# Design review: an antibody Fv against A-type ATP synthase subunit F

The starting design was an antibody Fv modelled across two helices and the adjoining loops of archaeal A-type ATP synthase subunit F.

Target: MELAVVGNGEFVTGFRLAGIKKIFEVNNGELEPTVEKILEDREVGILVMHGDDLNGLPEMLRNTISESVEPTVVTLGGSGESSNLREKIKQSVGVDLWK

Starting design: VH: QITLKESGPTLVKPTQTLTLTCTFSGFSINDVLIRPSWIRQPPGKALEWLALIKYDDDKRNNPSLKSRLTVTKDTSKNQVVLTMTNMDPVDTATYYCARAIVLRGLDYWGQGTLVTVSS VL: DIQMTQSPSSLSTSVGDRVTITCRASQGIRRRLAWYQQKPGKAPKLLIYEASRLQSGVASRFSGSGSGTDFTFTISSLQPEDVATYFCQQYFSIPSTFGQGTKLEIK

This is the structural model for those sequences.
């Protein structure tokens, strides 16, 4: 089970530098198809995305994400981010990506 | 209101080509998560999954039917078409269209149409 | 192809009884399993998806559990309207495949 990150260049840069292998840098119009691809990726156990990106998705995709267990989708940034979430990611990948 | 309606012939002769159309209402088949799908059920037997098509025209066909199946869509009419070549009496079945959603299975089904293949 | 094996193939029981139907996959399918109800002459109706999630509008007496290869479908208290054939579907790999069905009747 791997961690995947989707977002713009600014969001994904820290994860890329930390050695995360499944980095999905997206431009205008690419977010929805890319999230769909990741939801079906058998190797991905955790998907990280910015809270604003999640909130901007169509309702059906947001509902699908909220129900997903494999992968578990977690948000960083925007409203609702939590320090517990940061610790869970650190435990999963073995490194603190915010240092 | 979400509805799915199969249309096409109910009687086909062996070797002929079957063409079925499914008309979808209440949602767009071009949604990234939606997989219009075809399933059949021979009388008294188990369901058999046939095919699906994605928003970007990517297709998945049941390998057991090889190149006999073609699925296409017309986004402007919100329709999906199944074509099945070289029909045989063993292909007699009720044919369903259905809506698959990523991670949810087949949440809406058409009423089905019985297609009989005989001389 | 992933084979789906249901047990039992038929079941006759009384109103109010607990009903249990099992489905086994020939390979691991995670939670990519759905349960359907089909009444004679009708299209199937989705009851459970992702092994255990109840479809909107479905009665709470229906439930599912399991992951991997072994899955269970339960009706907590059988009602007369539950007479039907029930079957599972894996949607983990192509081709998607269905169990052969369990015909449920009332004594």
């Amino acid at each position: 089970m791997e961690l995947a990150v989707v977002g713009n260049g600014e969001f994904v840069t820290g994860f890329r530098l930390a050695g995360i292998k499944k980095i999905f840098e997206v431009n205008n119009g690419e977010l929805e198809p890319t999230v769909e691809k990741i939801l079906e990726d058998r190797e991905v156990g955790i998907l990280v995305m910015h809270g604003d990106d999640l909130n901007g998705l169509p309702e059906m995709l947001r509902n699908t994400i909220s129900e997903s267990v494999e992968p578990t989708v977690v948000t960083l940034g925007g409203s609702g981010e939590s320090s517990n979430l940061r610790e869970k990611i650190k435990q999963s990948v073995g490194v603190d990506l915010w240092k | 209101q979400i509805t799915l309606k199969e249309s096409g012939p109910t009687l086909v002769k062996p070797t002929q080509t079957l063409t079925l159309t499914c008309t979808f209402s209440g949602f767009s088949i071009n949604d990234v998560l939606i997989r219009p799908s075809w399933i059949r059920q021979p009388p008294g037997k188990a369901l058999e999954w046939l095919a699906l098509i994605k928003y970007d025209d990517d297709k998945r066909n049941n390998p057991s039917l090889k190149s006999r199946l073609t699925v296409t869509k017309d986004t402007s009419k919100n329709q999906v078409v199944l074509t099945m070549t070289n029909m045989d009496p063993v292909d007699t079945a009720t044919y369903y269209c259905a809506r698959a959603i990523v991670l949810r299975g087949l949440d809406y089904w058409g009423q089905g149409t019985l297609v009989t293949v005989s001389s | 192809d992933i084979q789906m094996t249901q047990s039992p193939s038929s079941l006759s029981t009384s109103v109010g009884d607990r009903v249990t139907i099992t489905c086994r996959a020939s390979q691991g399918i995670r939670r990519r399993l759905a349960w359907y109800q089909q009444k004679p002459g009708k299209a199937p109706k989705l009851l459970i998806y992702e092994a255990s999630r109840l479809q909107s509008g479905v009665a709470s007496r229906f439930s599912g559990s399991g992951s991997g290869t072994d899955f269970t479908f339960t009706i907590s208290s059988l009602q007369p309207e539950d007479v039907a054939t029930y079957f599972c579907q894996q949607y983990f790999s192509i081709p998607s495949t269905f169990g052969q069905g369990t015909k449920l009747e009332i004594k």

All structures and binding outcomes here were computed, not measured. Binder residues carry HC (heavy chain) or LC (light chain), and unprefixed residues belong to the target. Numbering is sequential along each chain.

HC Leu33 and HC Ile34 covered a largely hydrophobic patch formed by Met60, Leu61 and Thr64. On the neighbouring acidic helix, HC Val32 lay against Glu32 and Glu36, HC Arg35 formed salt bridges with Glu36 and Glu40, and HC Lys54 paired with Glu36. HC Arg104 reached Glu67, while the light chain engaged Arg42, Glu67 and Glu70, often through their backbones.

## The light-chain loops and the Met60 patch

With LC R32Y and LC S93E, predicted engagement with the target was severely impaired. LC Arg32 had hydrogen-bonded to the Glu70 backbone, while LC Ser93 only grazed Arg42. The variant could not be placed reliably, but a more negative light chain may have suited this acidic surface poorly. The start remained the working design.

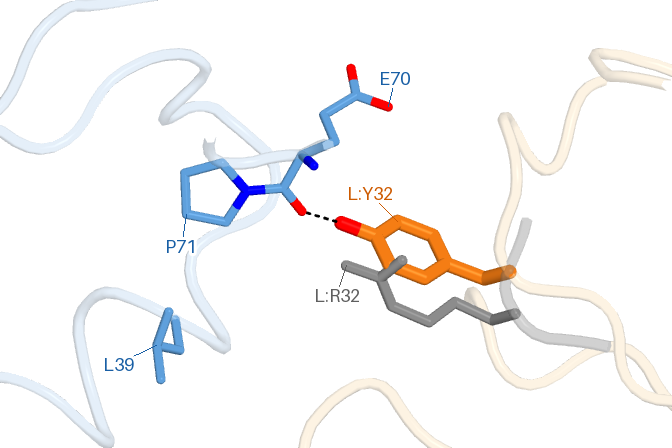
LC R32Y is shown near Leu39, Glu70 and Pro71, with the old side chain gray, the new one orange and target residues blue. Here and below, any dashes link polar atoms that lie close in one sampled model; the text counts only contacts that most of the models share.

The HC L33H and LC S93Y substitutions were about neutral for predicted binding. The histidine kept Met60 and Leu61, left Thr64 and hydrogen-bonded to Glu36, while the tyrosine rested on Arg42. Loss of the salt bridge from HC Lys54 to Glu36 may have offset the gains. Neither substitution was kept.

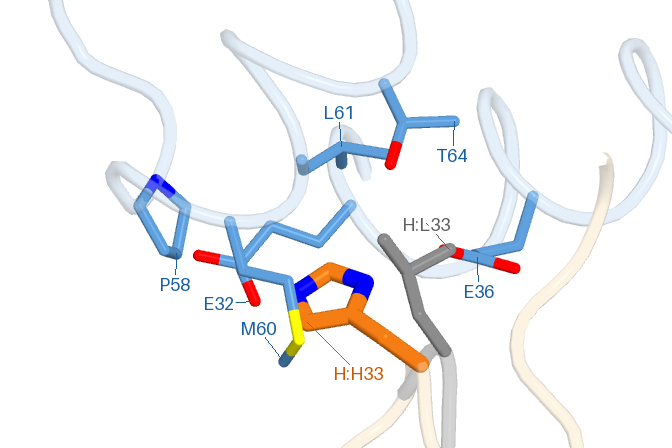
HC L33H is shown with Glu32, Glu36, Pro58, Met60, Leu61 and Thr64.

After HC L33V, computed affinity was higher, and this variant became the working design. Valine gave up Glu36 and Thr64 but held Met60 and Leu61, and HC Val102 now reached Thr64. The shorter side chain probably preserved the useful hydrophobic contact while letting CDR-H3 settle alongside it.

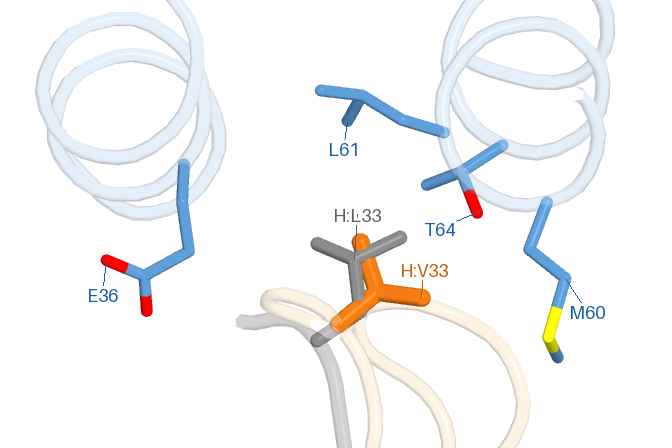
HC L33V is shown with Glu36, Met60, Leu61 and Thr64.

## Around Arg42 and Glu67

Adding HC Y55A, LC R32E and LC F92R was expected to weaken binding, and they were dropped. HC Tyr55 had only brushed Pro33, so alanine removed little direct contact. LC Glu32 lost the hydrogen bond to Glu70, and LC Arg92 kept its backbone bond to Arg42 but brought a like charge close. HC Lys54 also lost Glu36. Mismatched light-chain charges plausibly contributed.

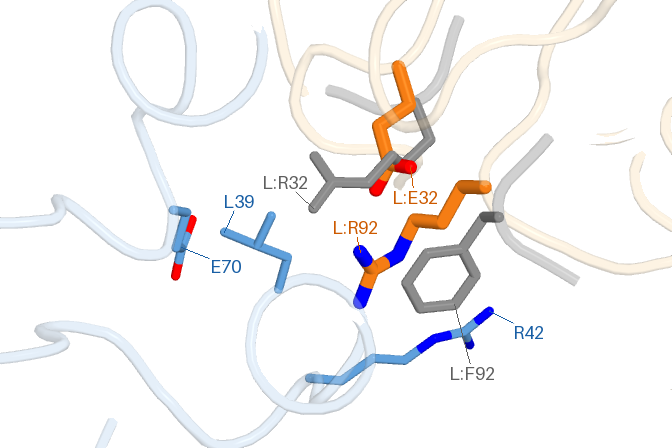
LC F92R and LC R32E are shown with Leu39, Arg42 and Glu70.

When the binder took on HC R35G and LC R53H, modelled engagement was greatly impaired, and the working design stood. No dependable pose emerged. Glycine could not replace the salt bridges from HC Arg35 to Glu36 and Glu40, and histidine may have been too short to reach the Glu67 backbone as LC Arg53 had.

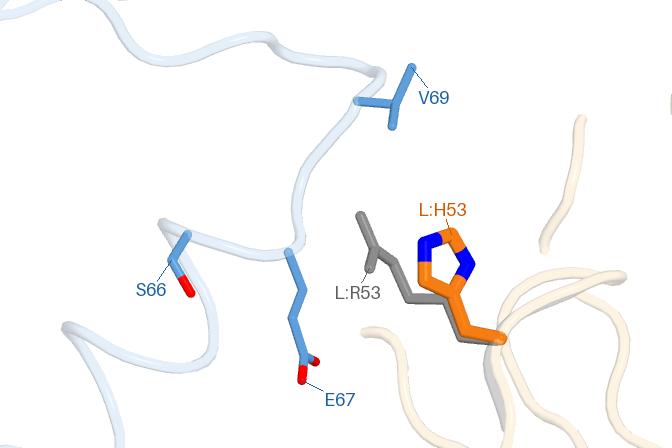
LC R53H is laid onto the earlier design's pose beside Ser66, Glu67 and Val69.

The HC V33L and LC R53F pair hurt predicted binding and was set aside. Leucine regained Glu36 while HC Val102 lost Thr64, reversing the earlier shift. Phenylalanine lay against Glu67 and Val69, but its ring could not donate arginine's hydrogen bond to the Glu67 backbone. Either substitution could have been costly.

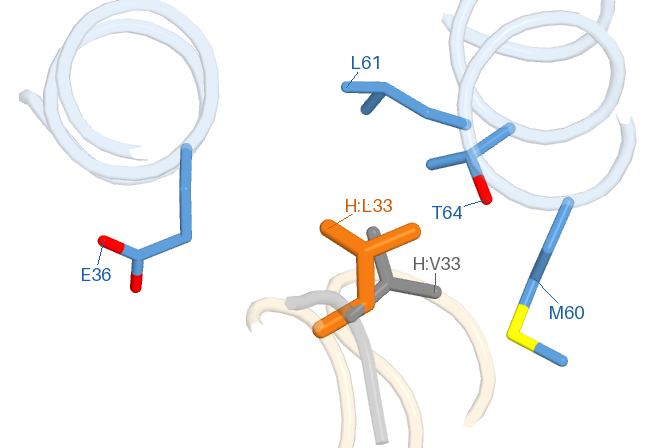
HC V33L is shown with Glu36, Met60, Leu61 and Thr64.

After HC L103K, HC R104L and LC F92M, computed affinity was lower, so none was retained. HC Leu103 had touched Thr64 and Ser68, whereas lysine turned to the Leu39 backbone. HC Leu104 kept contact with Glu67, whose salt bridge passed to LC Arg53, and LC Met92 preserved the Arg42 contacts. HC Ile101 lost Met60 and HC Val102 lost Thr64, suggesting that CDR-H3 sat less snugly.

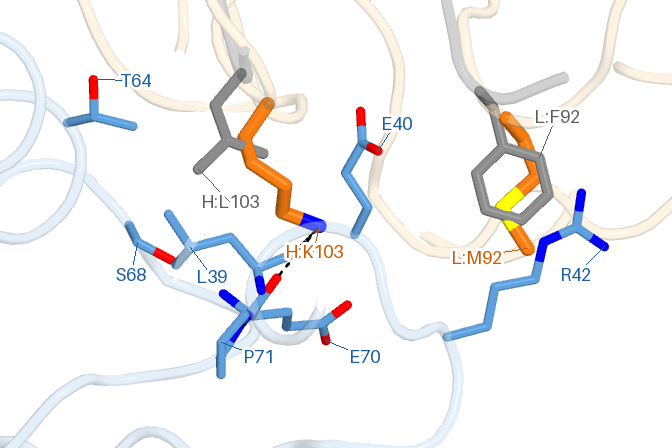
HC L103K and LC F92M are shown with Leu39, Arg42, Thr64, Ser68 and nearby target residues.

## The heavy-chain rim

Adding HC D58E and HC A100G was expected to tighten binding, and both entered the working design. Neither position held a steady target contact before or after, but HC Arg60 gained a salt bridge to Glu40. The longer acid or the more flexible glycine may have acted indirectly by repositioning the loops.

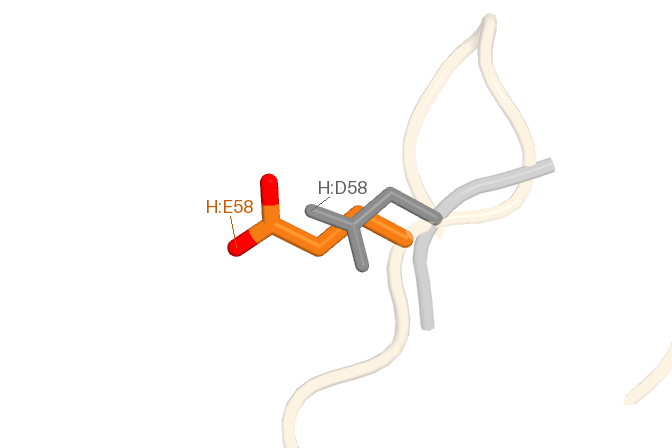
HC D58E is shown with no target residue close enough to draw.

With HC D31Y, predicted engagement was roughly preserved. Aspartate had skimmed Met60, whereas tyrosine covered Pro58, Met60 and Leu61 and hydrogen-bonded to Glu32. HC Val33 lost Leu61, however, so the ring may have partly displaced existing packing. It was not carried forward.

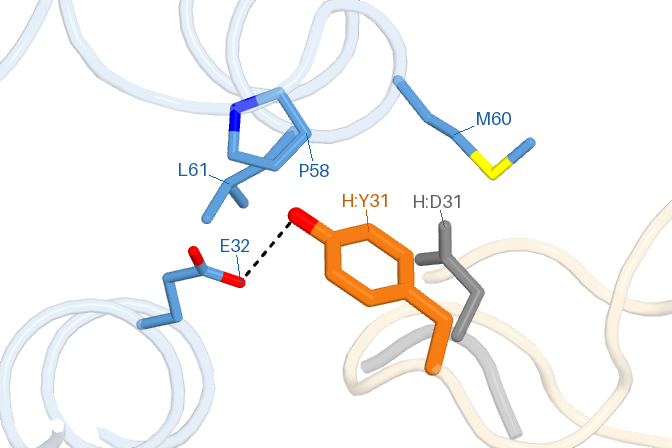
HC D31Y is shown with Glu32, Pro58, Met60 and Leu61.

## CDR-H1 and its partner loops

The HC V32G, LC R30Y and LC F92Y combination badly hurt predicted binding and was dropped. Glycine removed the side chain that had met Glu32 and Glu36. LC Tyr30 could not reproduce arginine's salt bridge to Glu70, and LC Tyr92 added a hydroxyl to the ring that had lain on Arg42. Without a trustworthy pose, the cause remained uncertain.

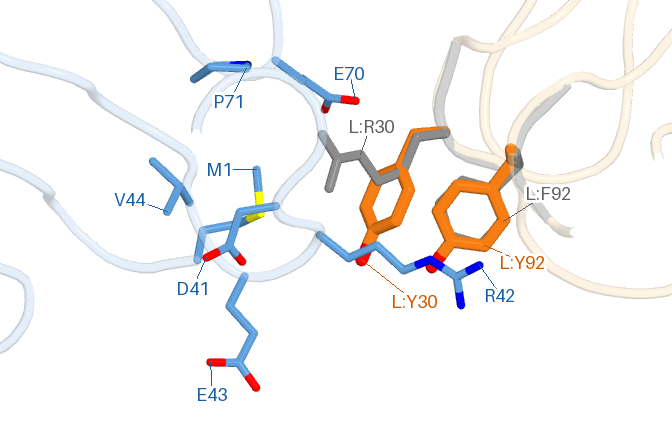
LC R30Y and LC F92Y are laid onto the earlier design's pose near Met1, Arg42, Glu70 and their neighbours.

After HC V33D and LC R31Y, computed affinity was far lower, leaving the working design unchanged. Aspartate kept Met60 but lost Leu61, and HC Val102 shifted from Thr64 to Glu40, which also paired with HC Lys54. Tyrosine rested on Val69, which LC Arg31 had hardly reached. The likeliest cost was stripping water from a carboxylate at the hydrophobic patch.

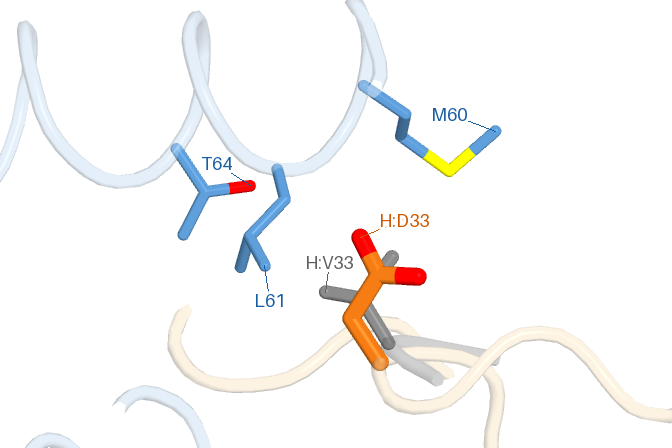
HC V33D is shown with Met60, Leu61 and Thr64.

Adding HC I34L, HC V102L and HC R104E was expected to make binding tighter, and all three joined the working design. HC Leu34 stayed on Met60. HC Val102 had touched Leu39 and Thr64, whereas leucine spanned Glu36, Leu39 and Glu40, and LC Ser93 gained a hydrogen bond to Arg42. HC Glu104 exchanged the Glu67 salt bridge for a close like charge, so the gains elsewhere perhaps outweighed any repulsion.

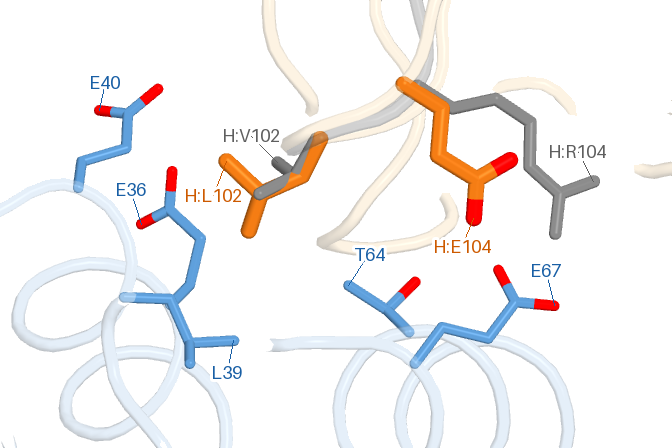
HC V102L and HC R104E are shown with Glu36, Leu39, Glu40, Thr64 and Glu67.

When the binder took on HC V32D and LC S93Q, modelled engagement was severely impaired, and neither was kept. The complex had no reliable arrangement. Aspartate would have put negative charge where valine met Glu32 and Glu36, and the longer glutamine may have disrupted serine's hydrogen bond to Arg42.

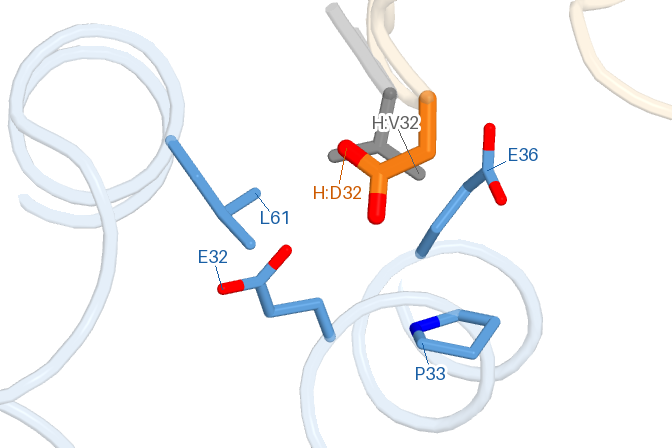
HC V32D is shown with Glu32, Pro33, Glu36 and Leu61.

The HC V33L and LC I94S substitutions hurt predicted binding and were discarded. Leucine still met Met60 and Leu61, but HC Asp31 and HC Ile101 both lost Met60, again suggesting that extra bulk here disturbed neighbouring contacts. LC Ser94 only grazed Arg42, where isoleucine had made no lasting contact.

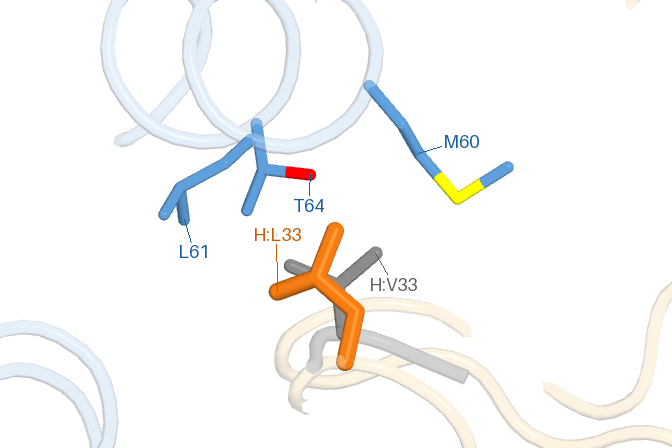
HC V33L is shown with Met60, Leu61 and Thr64.

## CDR-H3 and the two helices

After HC L102K, LC R32I and LC R53Y, computed affinity was much lower, and the working design stood. The variant could not be positioned with confidence. Lysine replaced the leucine lying along Glu36, Leu39 and Glu40, and the light chain lost the arginines that had bonded to the Glu70 and Glu67 backbones. Any of these losses could have mattered.

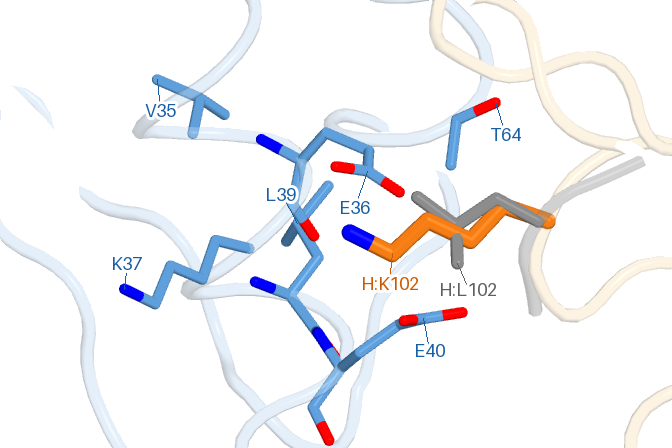
HC L102K is laid onto the earlier design's pose near Glu36, Leu39, Glu40, Thr64 and their neighbours.

Adding HC D31E and HC E104R was expected to make little difference to binding, and neither was adopted. HC Glu31 touched Met60 as aspartate had. HC Arg104 restored the Glu67 salt bridge, while HC Leu103 moved from Leu39 to Ser68. That bridge therefore seemed to offer little net benefit.

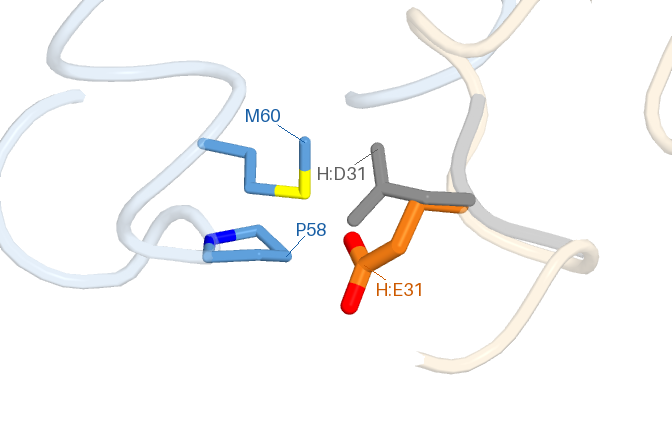
HC D31E is shown with Pro58 and Met60.

With HC L34I, HC R60Y and HC I101L, predicted engagement was impaired, so they were not retained. HC Ile34 kept Met60, but HC Leu101 scarcely reached that residue, which isoleucine had packed against. HC Tyr60 lost the Glu40 salt bridge, and LC Ser93 lost its bond to Arg42. Both poorer charge pairing and looser packing may have contributed.

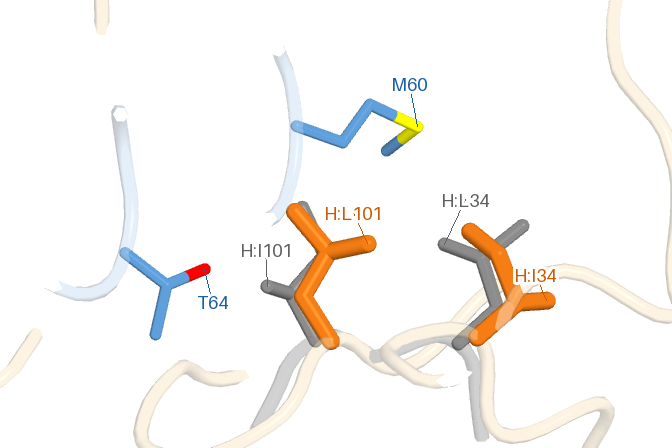
HC I101L and HC L34I are shown with Met60 and Thr64.

## The whole interface

The best design carried HC L33V, I34L, D58E, A100G, V102L and R104E, with the light chain unchanged. Its interface was modelled confidently, and its predicted binding was far better than that of the start.

Final design: VH: QITLKESGPTLVKPTQTLTLTCTFSGFSINDVVLRPSWIRQPPGKALEWLALIKYDDEKRNNPSLKSRLTVTKDTSKNQVVLTMTNMDPVDTATYYCARGILLEGLDYWGQGTLVTVSS VL: DIQMTQSPSSLSTSVGDRVTITCRASQGIRRRLAWYQQKPGKAPKLLIYEASRLQSGVASRFSGSGSGTDFTFTISSLQPEDVATYFCQQYFSIPSTFGQGTKLEIK

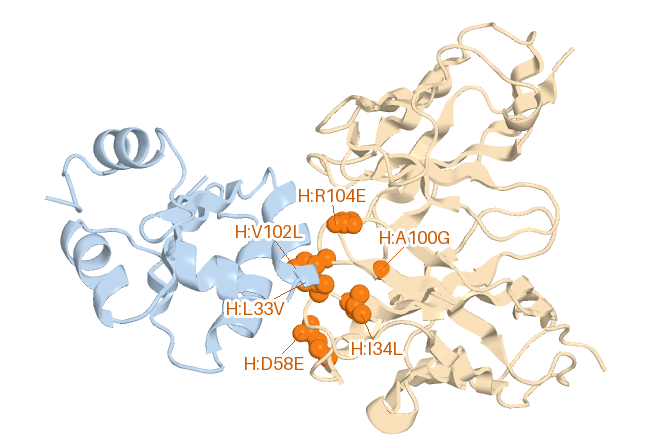
The final complex is shown with the target pale blue, the binder pale orange and side chains that differ from the start as orange spheres.

The predictions favored an aliphatic centre flanked by basic residues. Compact HC Val33 suited Met60 and Leu61, and was the only improvement isolated by a single substitution. The best design also placed HC Leu34 and HC Ile101 on Met60, HC Val32 and HC Leu102 along the acidic helix, and HC Arg35, Lys54 and Arg60 opposite target Glu36 and Glu40. On the light chain, the predictions favored keeping LC Arg30, Arg32 and Arg53 as long hydrogen-bond donors to the target backbone, with LC Phe92 and LC Ser93 at Arg42.

HC positions 31 and 104 appeared more tolerant. The changes to avoid, inferred mostly from combined substitutions, were acids at HC 32 or 33, leucine at HC 33, glycine at HC 32 or 35, positive charge beside Arg42, and removal of the arginines that held the acidic helix or the target backbone.